# Nanobody variants against a Schistosoma XRCC4 domain protein

The target is the XRCC4 N-terminal domain-containing protein of Schistosoma rodhaini.

Target sequence: MQIKLCGDAKISGYTVIFVYHENSISITAIKNGLWHTVVDSAKLDELCDLVKQTRNQYTQNLSESFSSSDPSSCFTLREEGANLNFVWSKEIKKGIKVSIYILNAILDHLRMFSLTTFI

Starting nanobody, numbered sequentially rather than by an antibody scheme: QVQLQESGGGLVQAGGSLRVSCAASGRTSGIIVMAWFRQAPGKEREFLAAMEEGAGPQYGDSVRGRFTISRDYAKNSVDLQLDGLRPEDTAVYYCAAVARRPGGGSTDYASYWGQGTQVTVSS

Folding the sequences together gives this model.
Amino acid sequence: MQIKLCGDAKISGYTVIFVYHENSISITAIKNGLWHTVVDSAKLDELCDLVKQTRNQYTQNLSESFSSSDPSSCFTLREEGANLNFVWSKEIKKGIKVSIYILNAILDHLRMFSLTTFI
Amino acid sequence: QVQLQESGGGLVQAGGSLRVSCAASGRTSGIIVMAWFRQAPGKEREFLAAMEEGAGPQYGDSVRGRFTISRDYAKNSVDLQLDGLRPEDTAVYYCAAVARRPGGGSTDYASYWGQGTQVTVSS
């Protein structure tokens, strides 16, 4: 059975959508514009290795954290110029707070053009 | 290389309904997101609704419950049903899409925008 990961949430006033498909994670953030990035298969493998998880474990944990069912986990979005920095971090040791960035992605701002404004 | 064409705008009285459609043509197989925005004169562009492959529809706070996004796979279009319209909904409504660039890397995406369709709600 293949599990497709998808989720959405409001984070810092952004609507955030992530989708696991074709061995990659697509992240879209929306507010007054669009930001998008893909954590491709190679990067995802690197992240899984870093935290010693299989791809299924990693994607399941991300989905559960995104649904707010895991109090040891959090998501942040920070604007960095025209881009967003999307961070998923998780507390890995109870009683001693150690944050490990499990997913850190830069989302590119996709420019919107109004042809009406420029004619 | 995606072309978007909005249609269905017009004049409607407050409380009325309207359906705007966004038809996509060209290299549509790479589209991963289709979304609707609007912009009234002197205001910032506002997110209304989005549909991303593999996820459910998402809505902006100001329109939740009144607007409904849907995909027509036979027509290769994304429609926005506008219900309970108010004069403050008057704006140009824009369709947008995010698609992979041909020959680009795994993070090489572009946005495509329609020319917009005017919706005017009279009191």
């Amino acid at each position: 059975m293949q599990i497709k990961l998808c989720g959405d949430a409001k984070i810092s006033g952004y609507t955030v959508i992530f989708v696991y498909h074709e061995n990659s994670i697509s992240i879209t953030a929306i507010k007054n514009g669009l930001w998008h990035t893909v954590v491709d298969s190679a990067k995802l493998d690197e992240l899984c290795d870093l935290v010693k998880q299989t791809r299924n474990q990693y994607t399941q944990n991300l989905s559960e954290s995104f649904s707010s069912s895991d109090p040891s986990s959090c998501f942040t979005l920070r604007e960095e110029g025209a881009n967003l920095n999307f961070v998923w971090s998780k507390e890995i040791k109870k009683g001693i707070k150690v944050s490990i960035y499990i997913l850190n992605a830069i989302l590119d701002h996709l420019r919107m053009f109004s042809l009406t404004t420029f004619i | 290389q995606v072309q978007l064409q909005e249609s269905g705008g017009g004049l409607v009285q407050a409380g009325g309904s309207l359906r705007v459609s966004c038809a996509a043509s060209g290299r549509t197989s790479g589209i991963i997101v289709m979304a609707w925005f609007r912009q009234a004169p002197g205001k910032e562009r506002e997110f209304l609704a989005a549909m991303e492959e593999g996820a459910g529809p998402q809505y902006g706070d100001s329109v939740r419950g009144r607007f409904t996004i849907s995909r027509d796979y036979a027509k290769n279009s994304v429609d926005l049903q506008l219900d309970g319209l108010r004069p403050e909904d008057t704006a140009v409504y824009y369709c947008a899409a995010v698609a992979r660039r041909p020959g680009g890397g795994s993070t090489d995406y572009a946005s495509y925008w329609g020319q917009g369709t005017q919706v005017t709600v009279s009191s």

All structures and outcomes here are computed predictions, untested at the bench.

## CDR2, CDR3 and the target's strands

Thr107, in the binder's CDR3, rests against target Val38. What does T107I do to the starting design, the first baseline?

Result: The change is predicted to be tolerated, and the baseline stands. Isoleucine only grazes target Val38, so its extra hydrocarbon apparently finds little to cover.

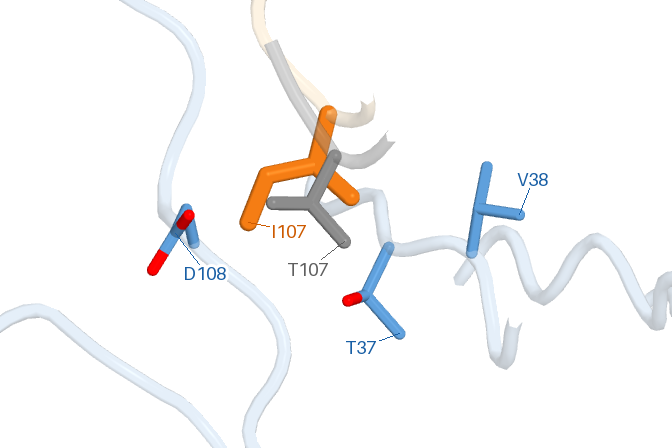
T107I beside target Thr37, Val38 and Asp108, with the old side chain in gray, the new one in orange and target residues in blue. Only one of the repeated predictions is pictured each time, with dashes for its possible hydrogen bonds; the text goes by what most predictions agree on, which may be fewer bonds.

In binder CDR2, Glu53 brushes target Val19, and Ala55 brushes target Cys6, Ile17 and Val19. In CDR3, Ser111 hydrogen-bonds to the backbone of target Arg111. How do E53D, A55P and S111Q fare together?

Result: The variant comes out level in the prediction and is not kept. The binder repositions, with Asp53 free of the target, Pro55 against target Ile17 and Val19, and Gln111 against target Leu34 and Ile106, hydrogen-bonding to the Leu34 backbone. Binder Ala35 gains target Leu34 while binder Glu52 loses target Val19, so gains and losses may cancel.

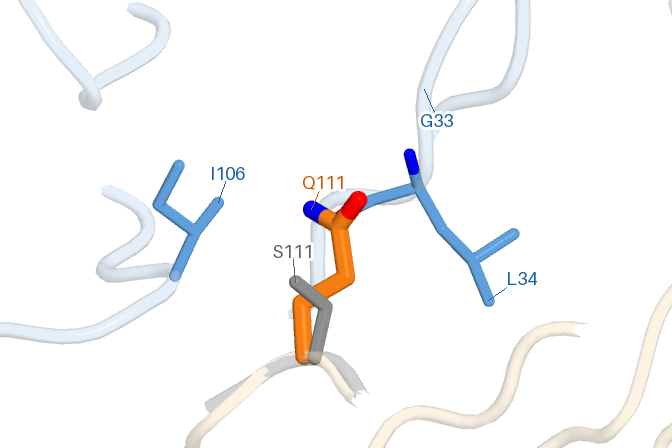
S111Q near target Gly33, Leu34 and Ile106, with the old binder overlaid on the new pose.

Binder Ala55 makes only light contact with target Cys6, Ile17 and Val19. What happens with A55W?

Result: This variant is predicted to bind worse and is dropped. Tryptophan lies along target Cys6, Gly7 and Asp8 and hydrogen-bonds to Asp8. Crowding a bulky ring against backbone and a charged residue may cost more than the new contacts return.

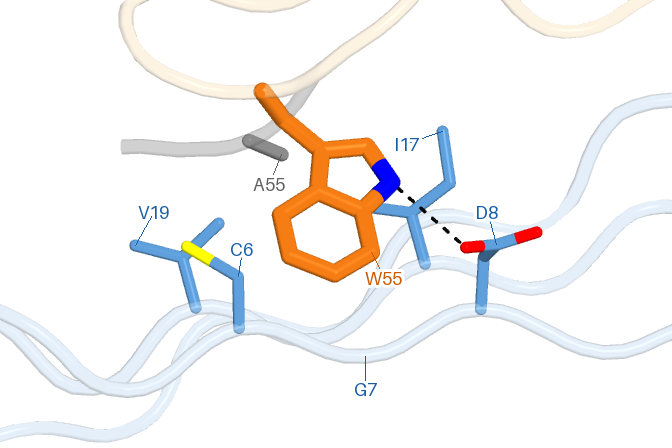
A55W with target Cys6, Gly7, Asp8, Ile17 and Val19.

Binder Glu52 touches target Ile17 and Val19 and hydrogen-bonds to target Ser26 and Thr28. Binder Gln58, also in CDR2, meets target Asp8, Thr15 and Ile17, while binder Ser111 bonds to the target Arg111 backbone. What follows from E52V, Q58V and S111T?

Result: The combination is expected to enhance affinity and becomes the baseline. Both valines settle on target Ile17, and Thr111 sits against target Leu34. Compact, branched side chains plausibly suit these hydrophobic strand residues and are cheaper to withdraw from water, which could outweigh the lost hydrogen bonds. No single change can be credited.

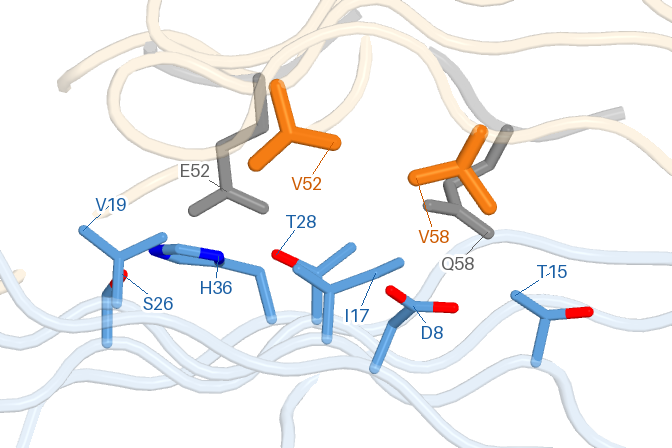
E52V and Q58V among target Asp8, Thr15, Ile17, Val19, Ser26, Thr28 and His36.

## Along CDR3

Gly105 in the binder's CDR3 has no lasting contact with the target. Does G105S matter?

Result: The prediction is essentially unchanged, as is the baseline. Serine also stays clear of the target, leaving its hydroxyl without a partner there.

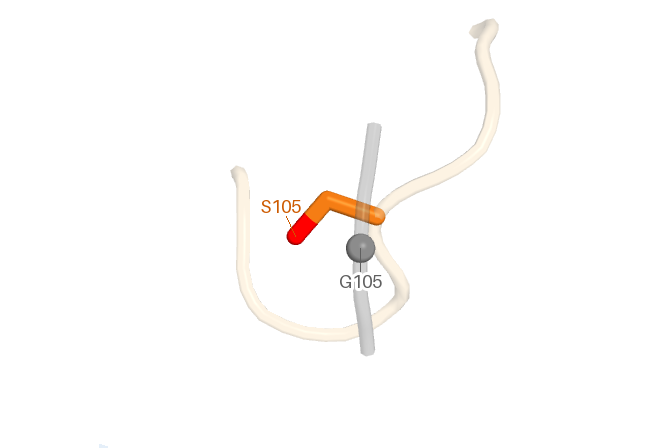
G105S, with no target residue near enough to draw.

Binder Tyr112, at the end of CDR3, likewise has no regular partner on the target. What about removing its hydroxyl with Y112F?

Result: The change is computed to be neutral and is not adopted. Phenylalanine makes no persistent contact either, suggesting that the interface does not depend on this hydroxyl.

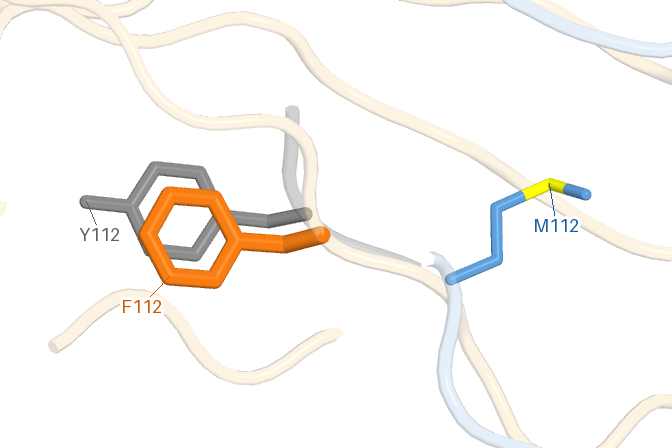
Y112F with target Met112.

Binder Tyr109 covers target His36 and Val38. How does the larger ring of Y109W fare?

Result: It is predicted to be tolerated, without displacing the baseline. Tryptophan covers the same residues, but binder Thr107 loses target Val38. The bigger ring may simply take over surface its neighbor already covered.

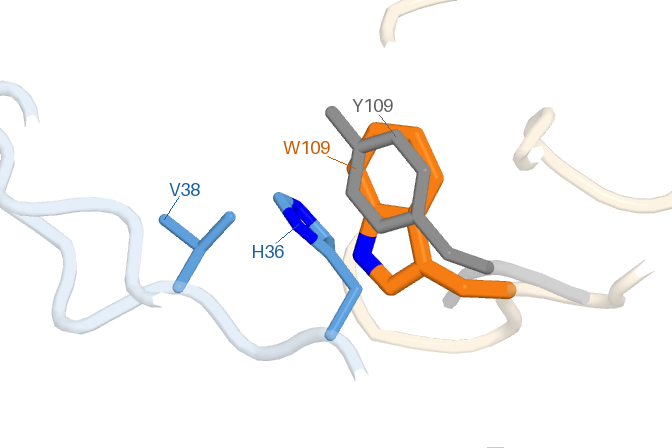
Y109W beside target His36 and Val38.

Binder Ser106, just before Thr107, forms no stable contact with the target. What is the effect of S106P?

Result: The variant comes out ahead in the prediction, and Pro106 joins the baseline. Proline stays off the target too, so contacts do not explain the gain. Its ring restricts the backbone and may hold CDR3 in a shape suited to binding.

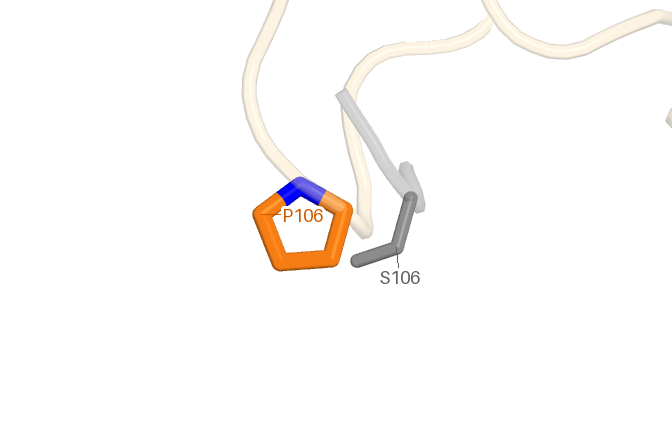
S106P, with no target residue within drawing distance.

## Around target Ile17, Leu34 and His36

Ile32 in binder CDR1 leans on target His36, binder Val52 on target Ile17, and binder Tyr109 on target His36 and Val38. What do I32P, V52K and Y109L do together?

Result: Predicted binding stays about the same, so none is kept. Pro32 retains target His36. Lys52 stretches over target Ile17, Val19, Ser26 and Thr28, hydrogen-bonding to the Ile17 and Ser26 backbones and the Ser26 and Thr28 side chains. Binder Val33 gains target Thr28 and His36, but Leu109 only skims target His36 and Val38. The new contacts may offset the missing aromatic ring and the cost of confining a charge.

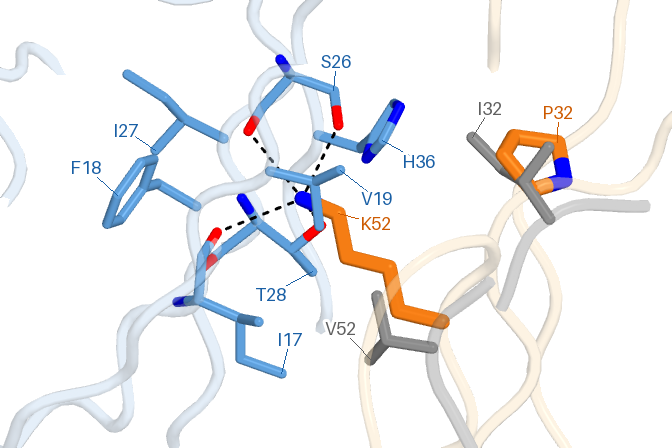
V52K and I32P with target Ile17, Val19, Ser26, Thr28 and His36.

Binder Gly54 in CDR2 lightly touches target Lys4, Cys6 and Val19, and Ala97 in CDR3 grazes target Leu34. In the present baseline, binder Thr111 both rests on target Leu34 and hydrogen-bonds to its backbone. How do G54V, A97T and T111S compare?

Result: They come out even in the prediction, and the baseline holds. Val54 reaches target Lys4, Val19 and His21, while Thr97 still only grazes target Leu34. Ser111 loosens its hold on target Leu34, and binder Val33 loses that residue too. A gain in CDR2 may be masking a loss around the leucine.

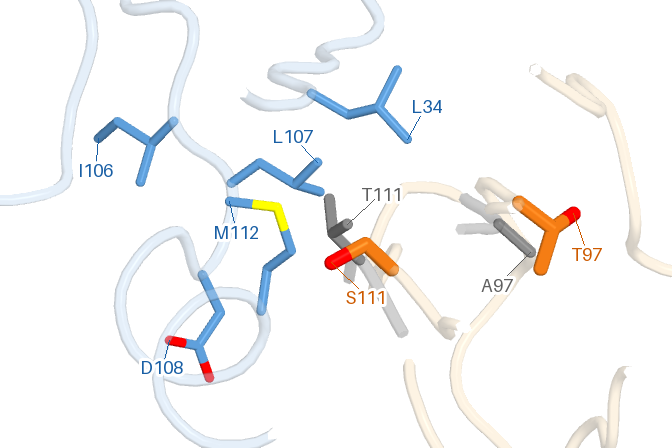
T111S and A97T near target Leu34, Ile106, Leu107, Asp108 and Met112.

Binder Val58 sits on target Ile17, Arg101 in CDR3 has no settled partner, and binder Thr111 holds target Leu34. What comes of V58I, R101A and T111Q?

Result: The set is computed to be unfavorable and is discarded. The binder moves: Ile58 adds target Asp8, Ala101 meets target Phe113, and Gln111 touches target Leu34, Leu110 and Met112, with hydrogen bonds to the target backbone at Leu110 and Arg111. Binder Val98 gains target Leu110, and binder Pro102 and Ala110 gain target Phe113. Meanwhile binder Val33, Phe37 and Val98 lose target Leu34, Gly33 and His36, respectively. Contacts near the target's C-terminus seem a poor exchange for these central ones.

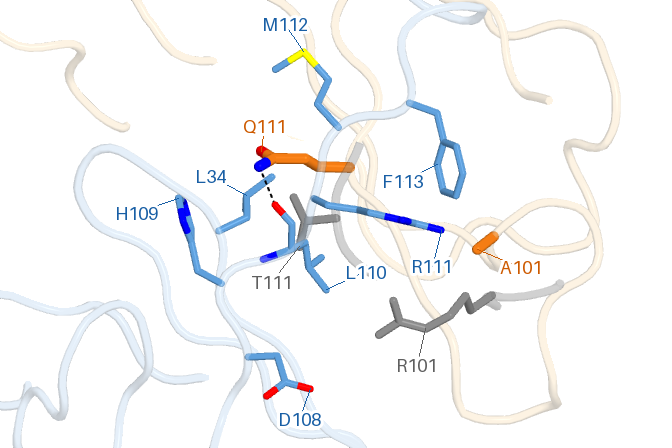
T111Q and R101A with target Leu34 and the stretch from Asp108 to Phe113.

Binder Thr107 still lies against target Val38. What does T107L do?

Result: Leucine is expected to reduce affinity, so threonine stays. Leu107 keeps target Val38, but binder Tyr109 loses it, binder Val33 loses target Leu34, and binder Val58 picks up target Asp8. Isoleucine was tolerated here, though on an earlier baseline, so branching close to the backbone may matter more than hydrophobicity.

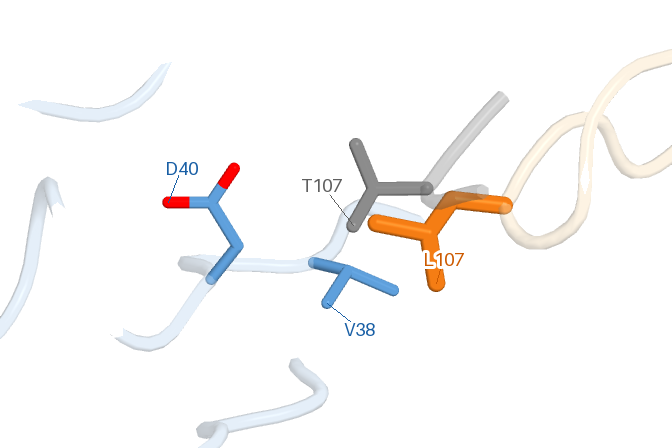
T107L beside target Val38 and Asp40.

## The CDR2 edge and target Leu34

Binder Val52 contacts target Ile17, Ala55 brushes target Cys6, Ile17 and Val19, and Arg101 stays off the target. How do V52A, A55N and R101D fare?

Result: The variant falls behind in the prediction and is set aside. In an altered orientation, Ala52 scarcely reaches target Ile17 and Val19, Asn55 touches target Cys6 and hydrogen-bonds to Asp8, and Asp101 remains unpaired. Binder Ile32, Glu53 and Val58 gain target Met1, Ile3 and Asp8, respectively, while binder Val33 loses target Leu34 and binder Thr111 loses its bond to that backbone. Thinner coverage of both hydrophobic sites is a plausible cause.

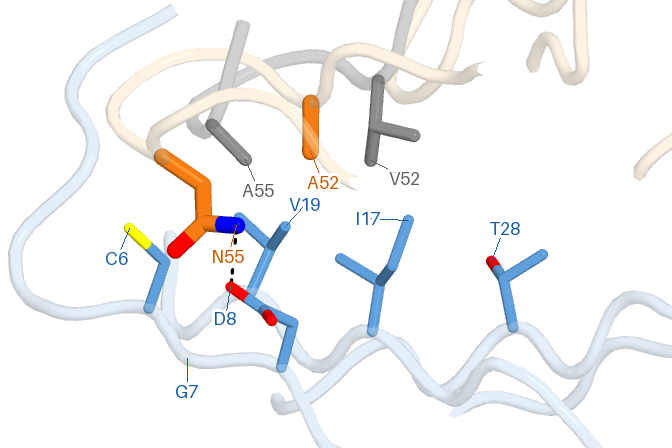
A55N and V52A with target Cys6, Gly7, Asp8, Ile17, Val19 and Thr28.

Binder Gly54 lies loosely by target Lys4, Cys6 and Val19, Ala110 in CDR3 brushes target His109, and Thr111 grips target Leu34. What happens with G54S, A110T and T111K?

Result: The combination is predicted to be severely damaging, and the baseline is retained. The binder reseats, with Ser54 hydrogen-bonded to target His21, Thr110 out of contact, and Lys111 against target Leu110 and Arg111 instead of Leu34. Binder Val33 also leaves target Leu34, and binder Val58 gains target Asp8. Uncovering the leucine and placing lysine beside arginine could both contribute, though neither is isolated.

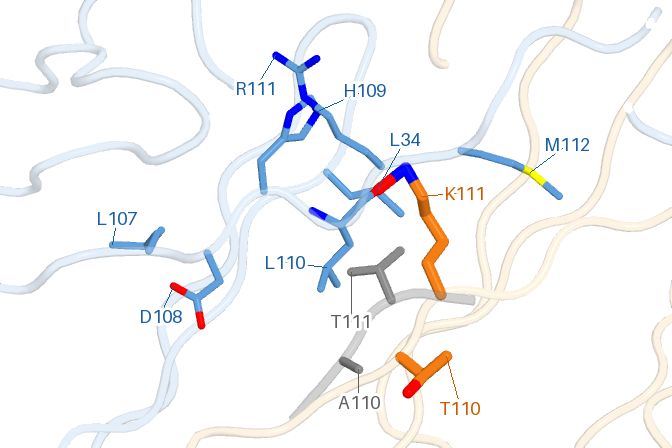
T111K and A110T near target Leu34 and the segment from Leu107 to Met112.

With binder Val52 on target Ile17, Gly54 lightly touching target Lys4, Cys6 and Val19, and Arg101 unengaged, what do V52Y, G54Q and R101K bring?

Result: This variant is predicted to bind much worse and is not carried forward. Tyr52 covers target Ile17 and Val19 and hydrogen-bonds to Thr28, Gln54 meets and hydrogen-bonds to target His21, and Lys101 stays unengaged. The binder is displaced, its Val33 losing target Leu34 and its Val58 gaining target Asp8. Added bulk in CDR2 may force the move, although the contacts hardly explain so large a drop.

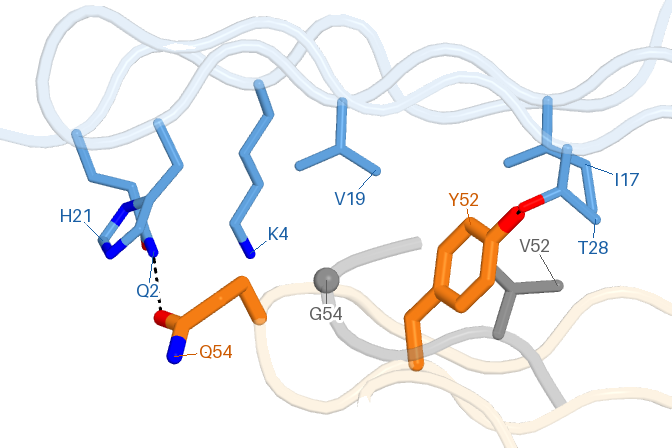
V52Y and G54Q with target Gln2, Lys4, Ile17, Val19, His21 and Thr28.

Binder Val58 rests on target Ile17. What is the effect of shortening it with V58A?

Result: The change is computed to be unfavorable, so valine remains. Alanine still reaches target Ile17, but the binder settles differently and its Thr111 loses the hydrogen bond to the target Leu34 backbone. Valine's bulk may act as a spacer that keeps distant contacts aligned.

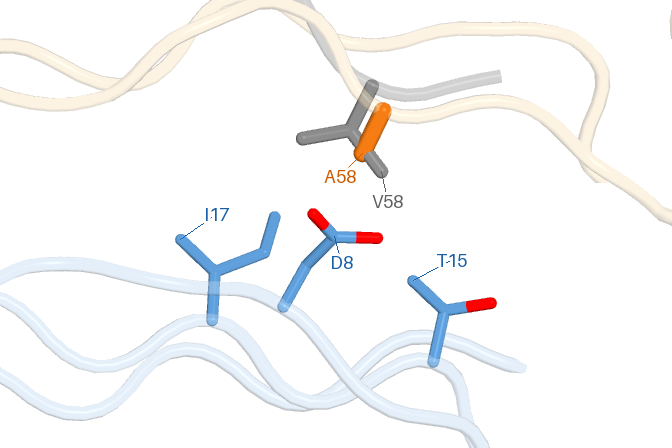
V58A with target Asp8, Thr15 and Ile17.

Binder Ile32 lies against target His36. How does trimming it with I32V compare?

Result: The change is predicted to be tolerated and leaves the baseline in place. Valine still meets target His36, suggesting that isoleucine's extra carbon is dispensable.

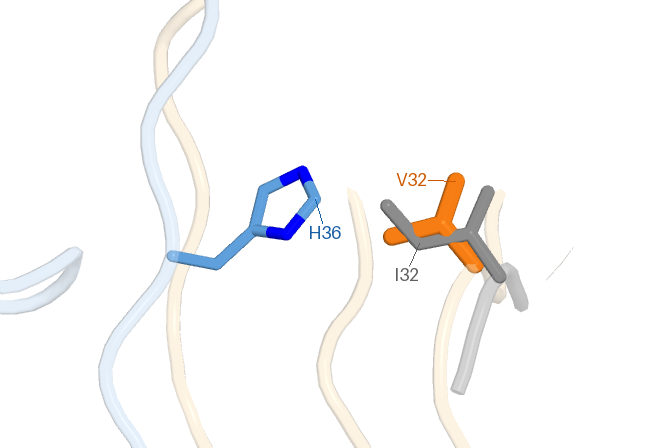
I32V beside target His36.

## What this target wants from a binder

The best design carries E52V, Q58V, S106P and S111T. It comes out far ahead of the start in the prediction, and its interface is modelled with confidence.

Final sequence: QVQLQESGGGLVQAGGSLRVSCAASGRTSGIIVMAWFRQAPGKEREFLAAMVEGAGPVYGDSVRGRFTISRDYAKNSVDLQLDGLRPEDTAVYYCAAVARRPGGGPTDYATYWGQGTQVTVSS

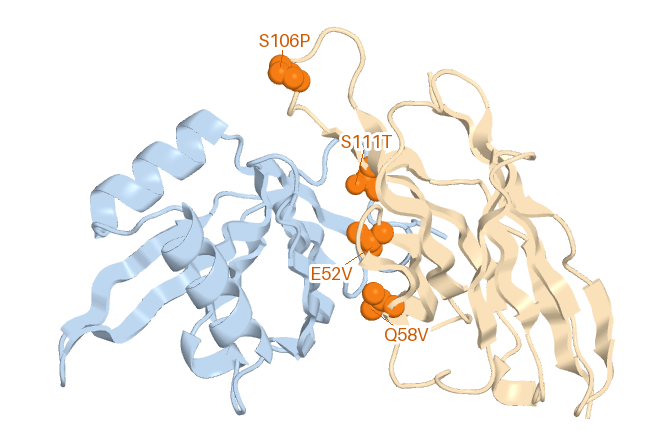
The final complex, with the target in pale blue, the binder in pale orange and side chains that differ from the start as orange spheres.

The predictions favor compact side chains over the hydrophobic residues of the target's strands. Target Ile17 takes binder Val52 and Val58. Alanine at 58 appears too small, while position 52 also accommodates lysine in one combination. Target Leu34 is surrounded by binder Val33, Phe37, Val98 and Thr111, whose small, branched, polar character suits both touching the leucine and bonding to its backbone.

Target His36 and Val38 are covered by binder Ile32, Val98, Thr107 and Tyr109. The predictions accept either valine or isoleucine at 32, tyrosine or tryptophan at 109, and threonine or isoleucine at 107. They also favor proline at 106, probably for loop shape.

The binder's framework, never varied, completes the interface: Phe37 and Phe47 meet target Ile30, Arg45 hydrogen-bonds to the target Asn32 backbone, and Asp61 forms a salt bridge with target Lys10.

The predictions disfavor binder Trp55, Ala58 and Leu107, each tried alone. Binder Lys111, Tyr52, and serine or glutamine at 54 also deserve caution, though they appear only in combinations. New hydrogen bonds to target Asp8 or His21, and added contacts with target Phe113, never accompany a computed gain. The modelled interface does best when target Ile17 and Leu34 are both snugly covered.